Designing a minibinder against the flagellar chaperone FliS

The target is FliS, a flagellar secretion chaperone from Desulfurivibrio, possibly shown here as a single domain.

Target sequence: MYARNRVQAYRQSESAAVHPVKLIHMIYERVLTHLAYAEEAVVANDPLRRGENLSKAIALISELNAAVNPKDESEAAAFLRGLYGAIMVELPKVAINNDAEILRQAARYIAELKKVWEETAMQESGVLAEKKAAMQPSQEAKAKMTPVSVSI

The binder is a 75-residue minibinder built from three helices.

Starting design: SLEDRIEKIFNKLLDRLEKKVTDPEQKKLLKKARKAVKKYFRKARKGGSDSDQESIAKAFGKLLQAIFQLILAVQ

Folding the sequences together gives this model.
Amino acid sequence: MYARNRVQAYRQSESAAVHPVKLIHMIYERVLTHLAYAEEAVVANDPLRRGENLSKAIALISELNAAVNPKDESEAAAFLRGLYGAIMVELPKVAINNDAEILRQAARYIAELKKVWEETAMQESGVLAEKKAAMQPSQEAKAKMTPVSVSI
Amino acid sequence: SLEDRIEKIFNKLLDRLEKKVTDPEQKKLLKKARKAVKKYFRKARKGGSDSDQESIAKAFGKLLQAIFQLILAVQ
């Protein structure tokens, strides 16, 4: 369980509508969607669509970075900040060089972080266990609140 | 490049973790992690076909596994 401590890096949810662990997962999914649309736009030579999706992906990655508790001095937190920071520096270059490879590379890193999030935070909070129990087409299981602190 | 930046992040992380390594098992984990870094970035920079992309992603997953195994071992 090499990433189990990351759950503690996010602040406690104040919203009854969305479980904090599920919120982070939704952000990962949205980043990947916008990176894919930006890549399609590069291939299609559509700079307006490229720019719209690139900006949305960068903004969402910035939110992931800000969600890492600034007081968390662990190596896992430092790694996450470094990784998000590197992606946020490189992605804007796509607007200059139209380089789809930067988009593919960023998507690879985000996808693997999402996978780790699924295997650690979502399992520990019970979100994946409820999802696995509902592998049949059925109602989603009730989300379980998990303490996540922005201040950690 | 993105790959250059990410490789520096991993190597700096491993340099910091190396200072915390004290026993032979932790030294083995460190060596495994450093080899995984080199293997991943060689694959990632070679790039290529769509089938290479799945192999590259798998190698990154193994790299992350090695890194977090080492982090847990030295904390």

Structures and outcomes alike are computed, not measured: nobody has tested any of these effects at the bench.

The site lies on the target's helices. It mixes oily residues (Phe79, Leu83, Ala86, Ile87) with acids (Glu75, Glu90, Glu112), the basic Arg108 and the aromatic Tyr109. Binder helix 1 supplies most of the contact. Its Leu2 packs among Ala86, Ile87 and Tyr109, Glu3 pairs with Arg108, Arg5 pairs with Glu90, and Ile9 and Phe10 meet Phe79. Further along, Arg16 and Lys20 pair with Glu75. Helix 2 offers Tyr40, which meets Arg108 and Tyr109. Helix 3 adds Gln53, Ile56, Phe60, Leu64 and Ile71. Each variant below is compared with the parent, the best design so far.

1. Is the L72M variant predicted to be the better binder here? Prediction: no, the two are comparable, and the parent stays. Residue 72 is near the end of helix 3, where the parent's leucine only brushes target Tyr2. Methionine packs against target Pro147 instead. One oily side chain replaces another at the rim, which probably explains why so little changes.

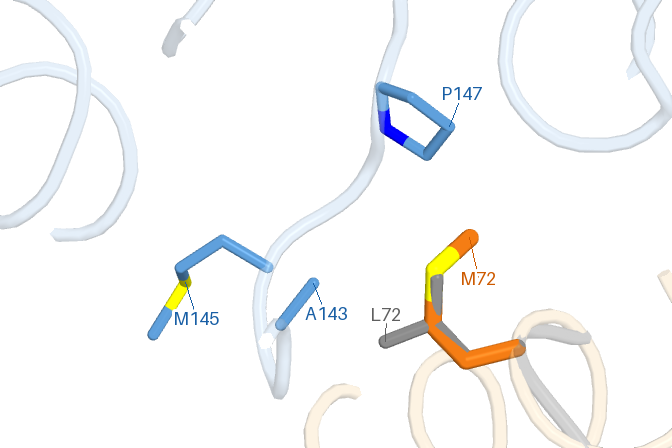
Close-up of L72M, old side chain gray and new one orange, with target residues Ala143, Met145 and Pro147 in blue. Here and below, any dashes link polar atoms that lie close in one sampled model; a bond that most other predictions lack is treated as absent in the text.

2. Gain, loss or no change from R16Q, L64I and L72F together? Prediction: a large loss, so the parent stays. On helix 1, Arg16 packs on target Glu75 and forms a salt bridge with it; Gln16 keeps only the packing. On helix 3, residue 64 trades Phe79 for Glu112, and Phe72 finds no steady partner. Glutamine is neutral, so the lost charge pairing may contribute, but three swaps came together and none can be blamed alone.

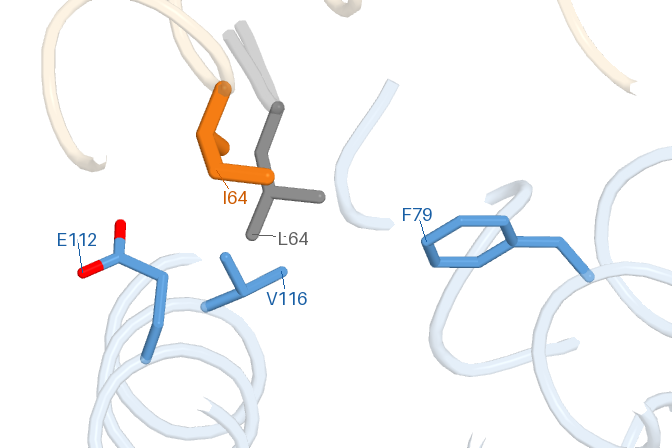
Close-up of L64I with target residues Phe79, Glu112 and Val116.

3. Can we work out the effect of S1G, I9F and Q75M on how well the binder recognises the target? Prediction: recognition suffers badly, and the parent stays. Phe9, on helix 1, still packs on target Phe79 and Gly82, as Ile9 did. The two end positions change little: residue 1 barely meets Glu90 either way, and residue 75 has no steady contact. Elsewhere Leu13 loses Glu75, while Ile6 gains Ala86 and Ile67 gains Phe79. Phenylalanine's extra bulk may fit poorly here, though the contacts alone don't show it.

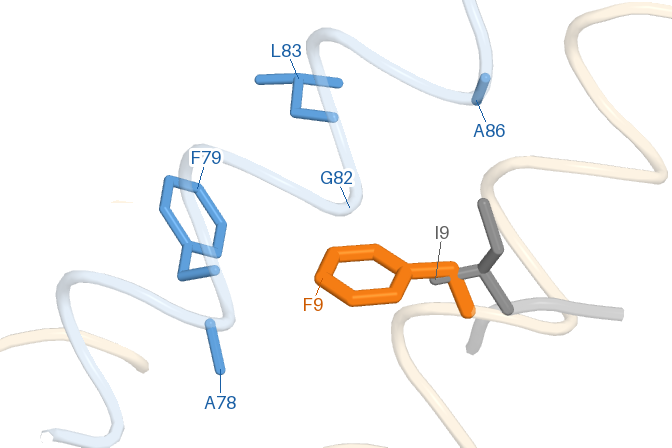
Close-up of I9F with target residues Ala78, Phe79, Gly82, Leu83 and Ala86.

4. Suppose we introduce L17G, Q65G and L72F. What happens to binding? Prediction: binding decreases sharply, and the parent stays. Leu17, on helix 1, packs on target Glu75; Gly17 has no side chain to do so, and neighbouring Leu13 lets go of Glu75 too. Phe72 gains packing on Lys142, Lys144 and Met145, while residue 65 has no steady contact before or after. The emptied position 17 is a plausible contributor, but the bundle hides each swap's share.

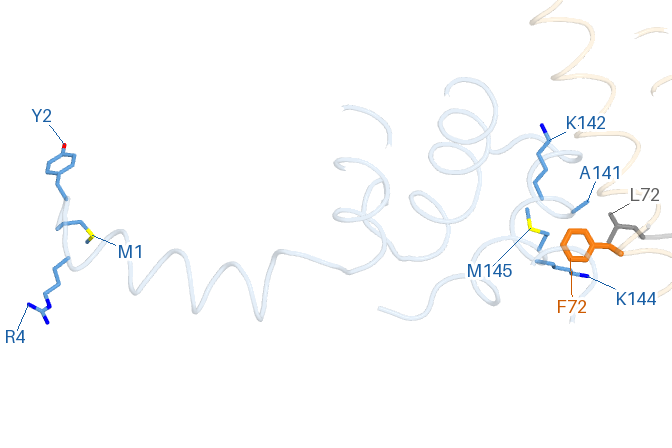
Close-up of L72F with target residues Met1, Tyr2, Arg4, Ala141, Lys142, Lys144 and Met145.

5. How would you characterise the impact of A57L on the bound state? Prediction: it is strongly destabilised, and the parent stays. Ala57 sits on helix 3, lightly touching target Arg108 and Glu112. Leu57 packs on both, yet Gln53 loses its hydrogen bond to Arg108 and Leu64 loses its packing on Phe79. This swap stands alone, so the outcome belongs to it. The likely reason is size: the larger side chain seems to cost its neighbours their places.

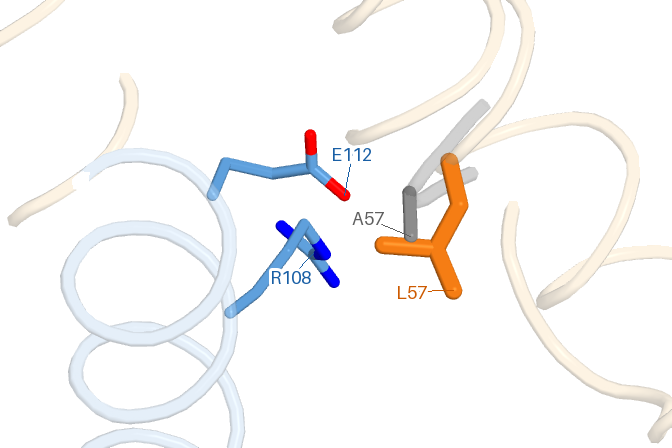
Close-up of A57L with target residues Arg108 and Glu112.

6. Is the variant carrying E3H, I56N and L64Y predicted to be the better binder? Prediction: no, it is far worse, and the parent stays. On helix 1, His3 still packs on target Gln105 and Tyr109 and hydrogen-bonds to Tyr109, and its backbone adds a hydrogen bond to Gln105, but Glu3's salt bridge with Arg108 is gone. On helix 3, Asn56 only grazes Arg108 and Glu112, and Tyr64 swaps Phe79 for Val116. The whole pose shifts: Tyr40 turns from Arg108 towards Glu112, and Leu17 leaves Glu75. Losing the acid that faces Arg108 may matter, but the three swaps cannot be separated.

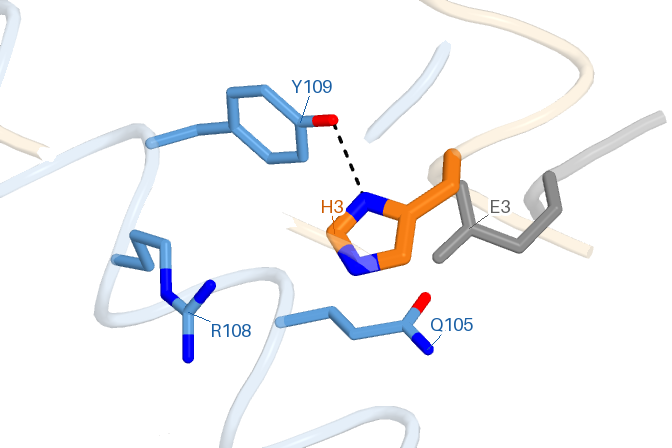
Close-up of E3H with target residues Gln105, Arg108 and Tyr109.

7. Gain, loss or no change from S1N, R16H and Q53Y? Prediction: a loss, and the parent stays. His16 packs on target Glu75 and hydrogen-bonds to it, but Arg16's salt bridge disappears. On helix 3, Tyr53 packs on Arg108 and its side chain bonds to that residue's backbone, while Tyr40 no longer packs there. Asn1 barely meets Glu90, just as Ser1 did. Histidine usually carries less positive charge than arginine, which may weaken the pairing with Glu75; the other swaps could contribute as well.

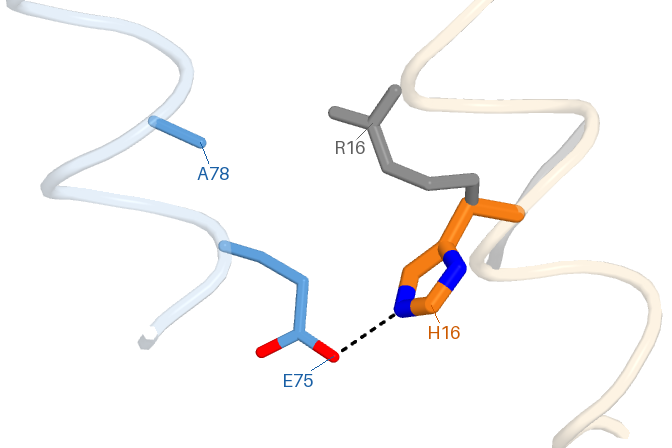
Close-up of R16H with target residues Glu75 and Ala78.

8. What does L13K do to how well the binder recognises the target? Prediction: recognition improves, and this variant becomes the parent. Leu13, on helix 1, packs on target Glu75 and Phe79. Lys13 keeps Phe79, forms a salt bridge with Glu75, and hydrogen-bonds through its side chain to Glu75's backbone. Ile9 also gains Leu83, Leu64 gains Leu113 and Ile67 gains Phe79, while Glu3 loses its packing on Tyr109. The swap is alone, and opposite charges at Glu75 are the likeliest reason.

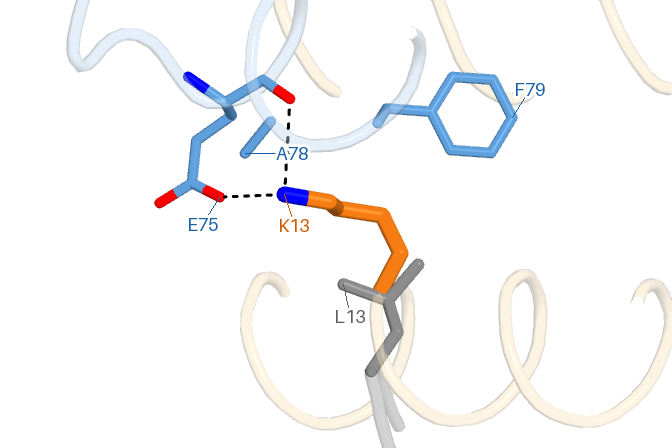
Close-up of L13K with target residues Glu75, Ala78 and Phe79.

9. With Lys13 in place, we introduce I9L, F60N and Q75E. What happens to binding? Prediction: binding decreases, and the parent stays. Leu9 keeps target Gly82 and Leu83 but loses Phe79. Asn60, on helix 3, still packs on Tyr109 and Glu112 and adds Arg108. The binder's new Glu75 packs on the target's Ser74 and Glu75 and bonds to the latter's backbone, while Leu2 loses Ala86 and Tyr109. Setting an acid beside the target's own Glu75 invites repulsion, one possible cause among three swaps.

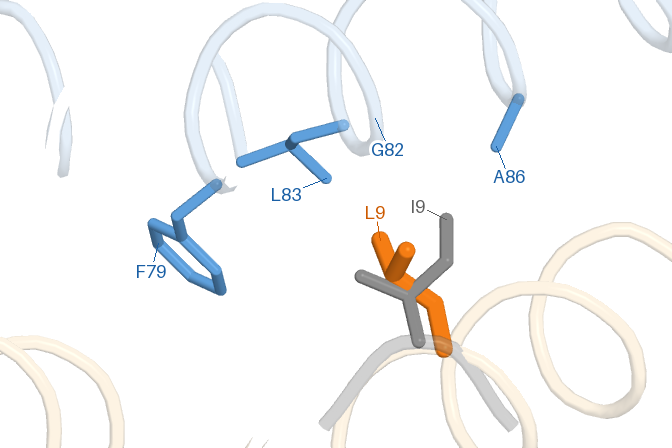
Close-up of I9L with target residues Phe79, Gly82, Leu83 and Ala86.

10. How would you characterise the impact of G61R on the bound state? Prediction: it is destabilised, and the parent stays. Gly61, on helix 3, barely meets target Glu112. Arg61 forms salt bridges with Glu112 and Glu119, and Glu3 regains packing on Tyr109, so the contact list looks richer. It does not explain the loss. Arg61 also sits near the like-charged Lys115, which may offset part of the benefit.

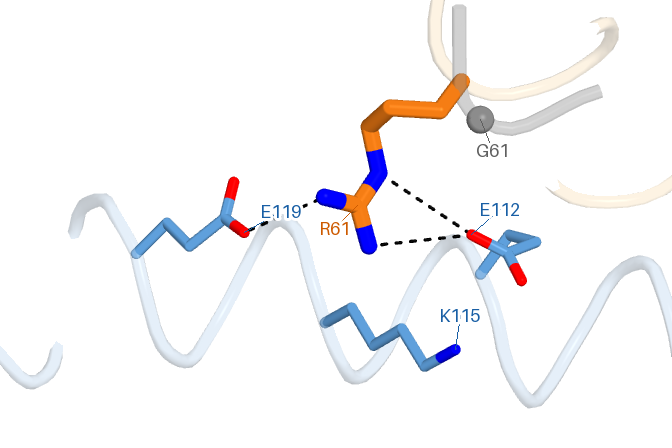
Close-up of G61R with target residues Glu112, Lys115 and Glu119.

11. Is the E3N variant predicted to be the better binder here? Prediction: no, it is far worse, and the parent stays. Asn3 still packs on target Gln105 and hydrogen-bonds to Tyr109, and its backbone bonds to Gln105. What goes is the salt bridge with Arg108. Tyr40 also loses its hydrogen bond to Arg108, and Arg16 and Leu17 lose their packing on Glu75. With only one swap made, the missing negative charge is the likely cause.

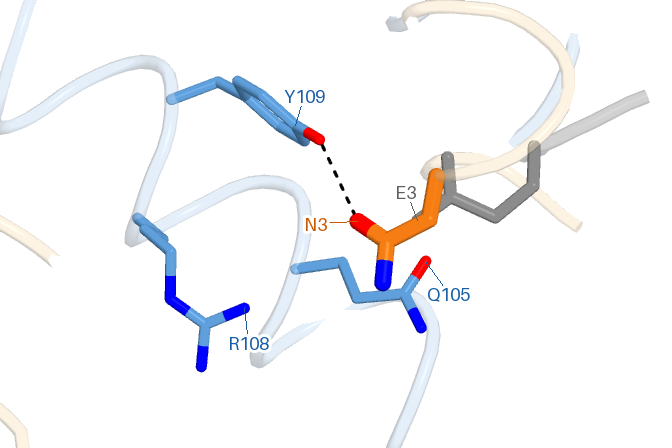
Close-up of E3N with target residues Gln105, Arg108 and Tyr109.

12. Gain, loss or no change from I56T? Prediction: no real change, and the parent stays. Ile56, on helix 3, packs on target Arg108, and so does Thr56. Threonine is similar in shape though more polar, so this spot probably does not depend on a purely oily side chain.

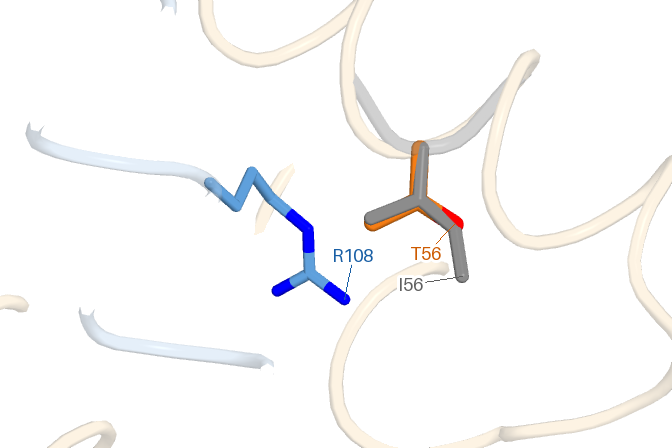
Close-up of I56T with target residue Arg108.

13. What does L72K do to recognition of the target? Prediction: recognition looks essentially the same, and the parent stays. Leu72 has no steady contact in this parent. Lys72 forms a salt bridge with target Glu140 and packs on Ala141, and Phe68 gains Ser138. The charges match well, yet the added contacts appear to bring little, and the contacts themselves do not say why.

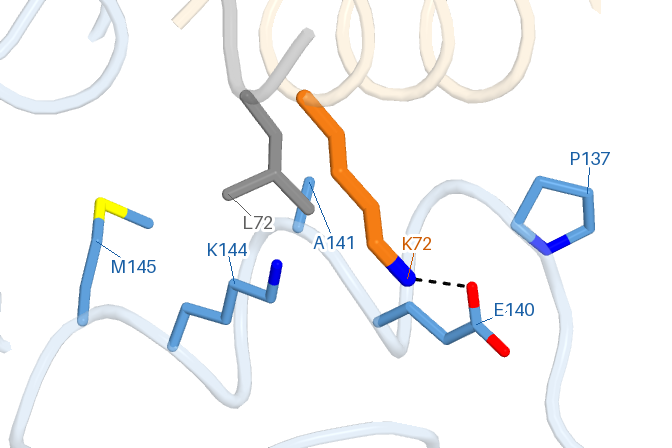
Close-up of L72K with target residues Pro137, Glu140, Ala141, Lys144 and Met145.

14. Now introduce L2P, L64I and F68R. What happens to binding? Prediction: binding decreases sharply, and the parent stays. In the parent, Leu2 packs on target residues from Ala86 to Tyr109, Leu64 on Phe79, Glu112, Leu113 and Val116, and Phe68 on Phe79 and Val116. The model settles on no reliable arrangement for the variant, so its contacts cannot be read. Arg68 would put a charge where an aromatic ring met oily residues, a plausible problem, but not one isolated here.

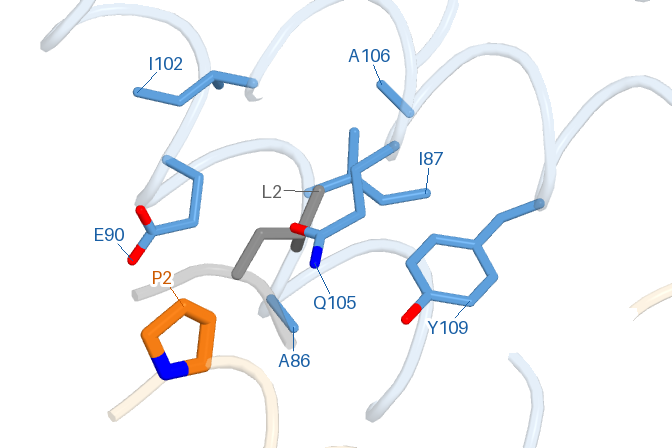
Close-up of L2P with target residues Ala86, Ile87, Glu90, Ile102, Gln105, Ala106 and Tyr109.

15. How would you characterise the impact of L17M on the bound state? Prediction: it is essentially unaltered, and the parent stays. Met17 packs on target Glu75 as Leu17 does. The binder's Gln75 gains a side-chain hydrogen bond to Glu75's backbone, while Leu64 loses Phe79. Methionine is also oily and of similar size, which probably explains the tie.

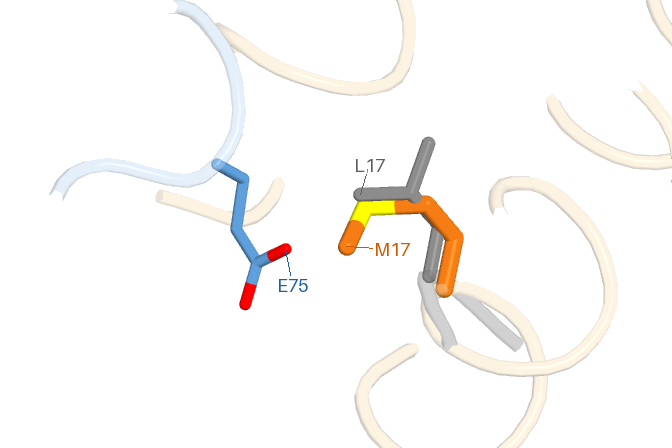
Close-up of L17M with target residue Glu75.

16. Is the variant with L2S, I56Y and Q65P predicted to be the better binder? Prediction: no, it is far worse, and the parent stays. Leu2's broad packing, Ile56's contact with target Arg108 and Gln65's light touch on Glu119 all lack a dependable counterpart, because the modelled pose is again unreliable. Proline fits poorly inside a helix, so Pro65 may disturb helix 3, though small, polar Ser2 could matter just as much.

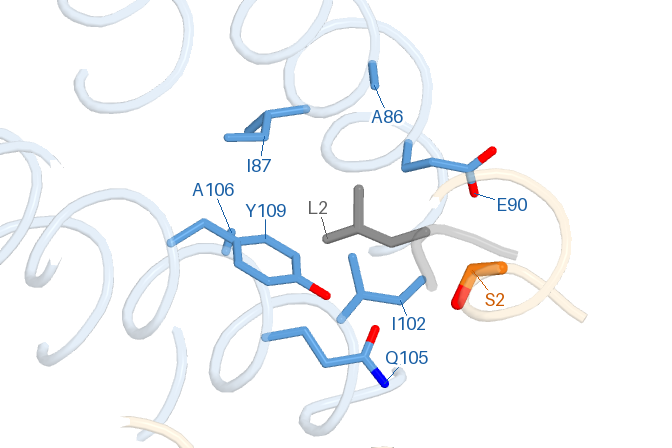
Close-up of L2S, laid onto the earlier design's pose, with target residues Ala86, Ile87, Glu90, Ile102, Gln105, Ala106 and Tyr109.

17. Gain, loss or no change from I9V, F10L and L72K? Prediction: a gain, and this variant becomes the parent. On helix 1, Val9 keeps target Gly82 and Leu83 but gives up Phe79, while Leu10 still packs on Phe79. Lys72 has no steady contact. Ile71 gains Phe79 and Lys20 gains packing on Glu75; Leu2 loses Ala86 and Ile6 loses Leu83. Since L72K alone made no real difference, the gain probably involves the slimmer side chains at 9 or 10, but which one is unresolved.

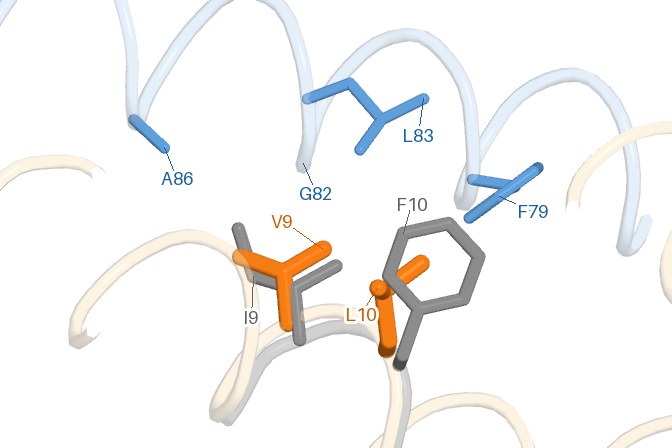
Close-up of I9V and F10L with target residues Phe79, Gly82, Leu83 and Ala86.

The overall best is this last variant, which carries L13K, I9V, F10L and L72K and is predicted to bind better than the starting design.

Final design: SLEDRIEKVLNKKLDRLEKKVTDPEQKKLLKKARKAVKKYFRKARKGGSDSDQESIAKAFGKLLQAIFQLIKAVQ

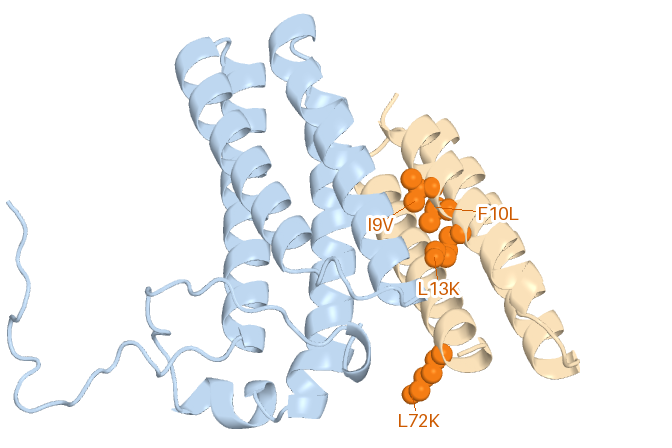
The whole final complex, target pale blue and binder pale orange, with the side chains that differ from the start as orange spheres.

What does this target want from a binder? The predictions favor positive charge facing Glu75. Lys13 earns that on its own, and Arg16 and Lys20 join it; both bundles that replaced Arg16 lost. They also favor an acid at position 3 for Arg108, since E3N fails alone. Leu2 looks valuable among Ala86, Ile87 and Tyr109, though it was replaced only in bundles. Around Phe79, Gly82 and Leu83, modest oily side chains seem to suit positions 9 and 10, with valine and leucine in the best design. Position 17 accepts leucine or methionine. On helix 3, keep residue 57 small and residue 61 glycine, and keep Leu64 and Phe68 as the oily contacts, the last two with less certainty. Position 56 tolerates threonine, and position 72 tolerates methionine or lysine. Avoid neutralising Glu3, adding bulk at 57, and assuming that a new salt bridge must help: G61R gains two and is still predicted to lose.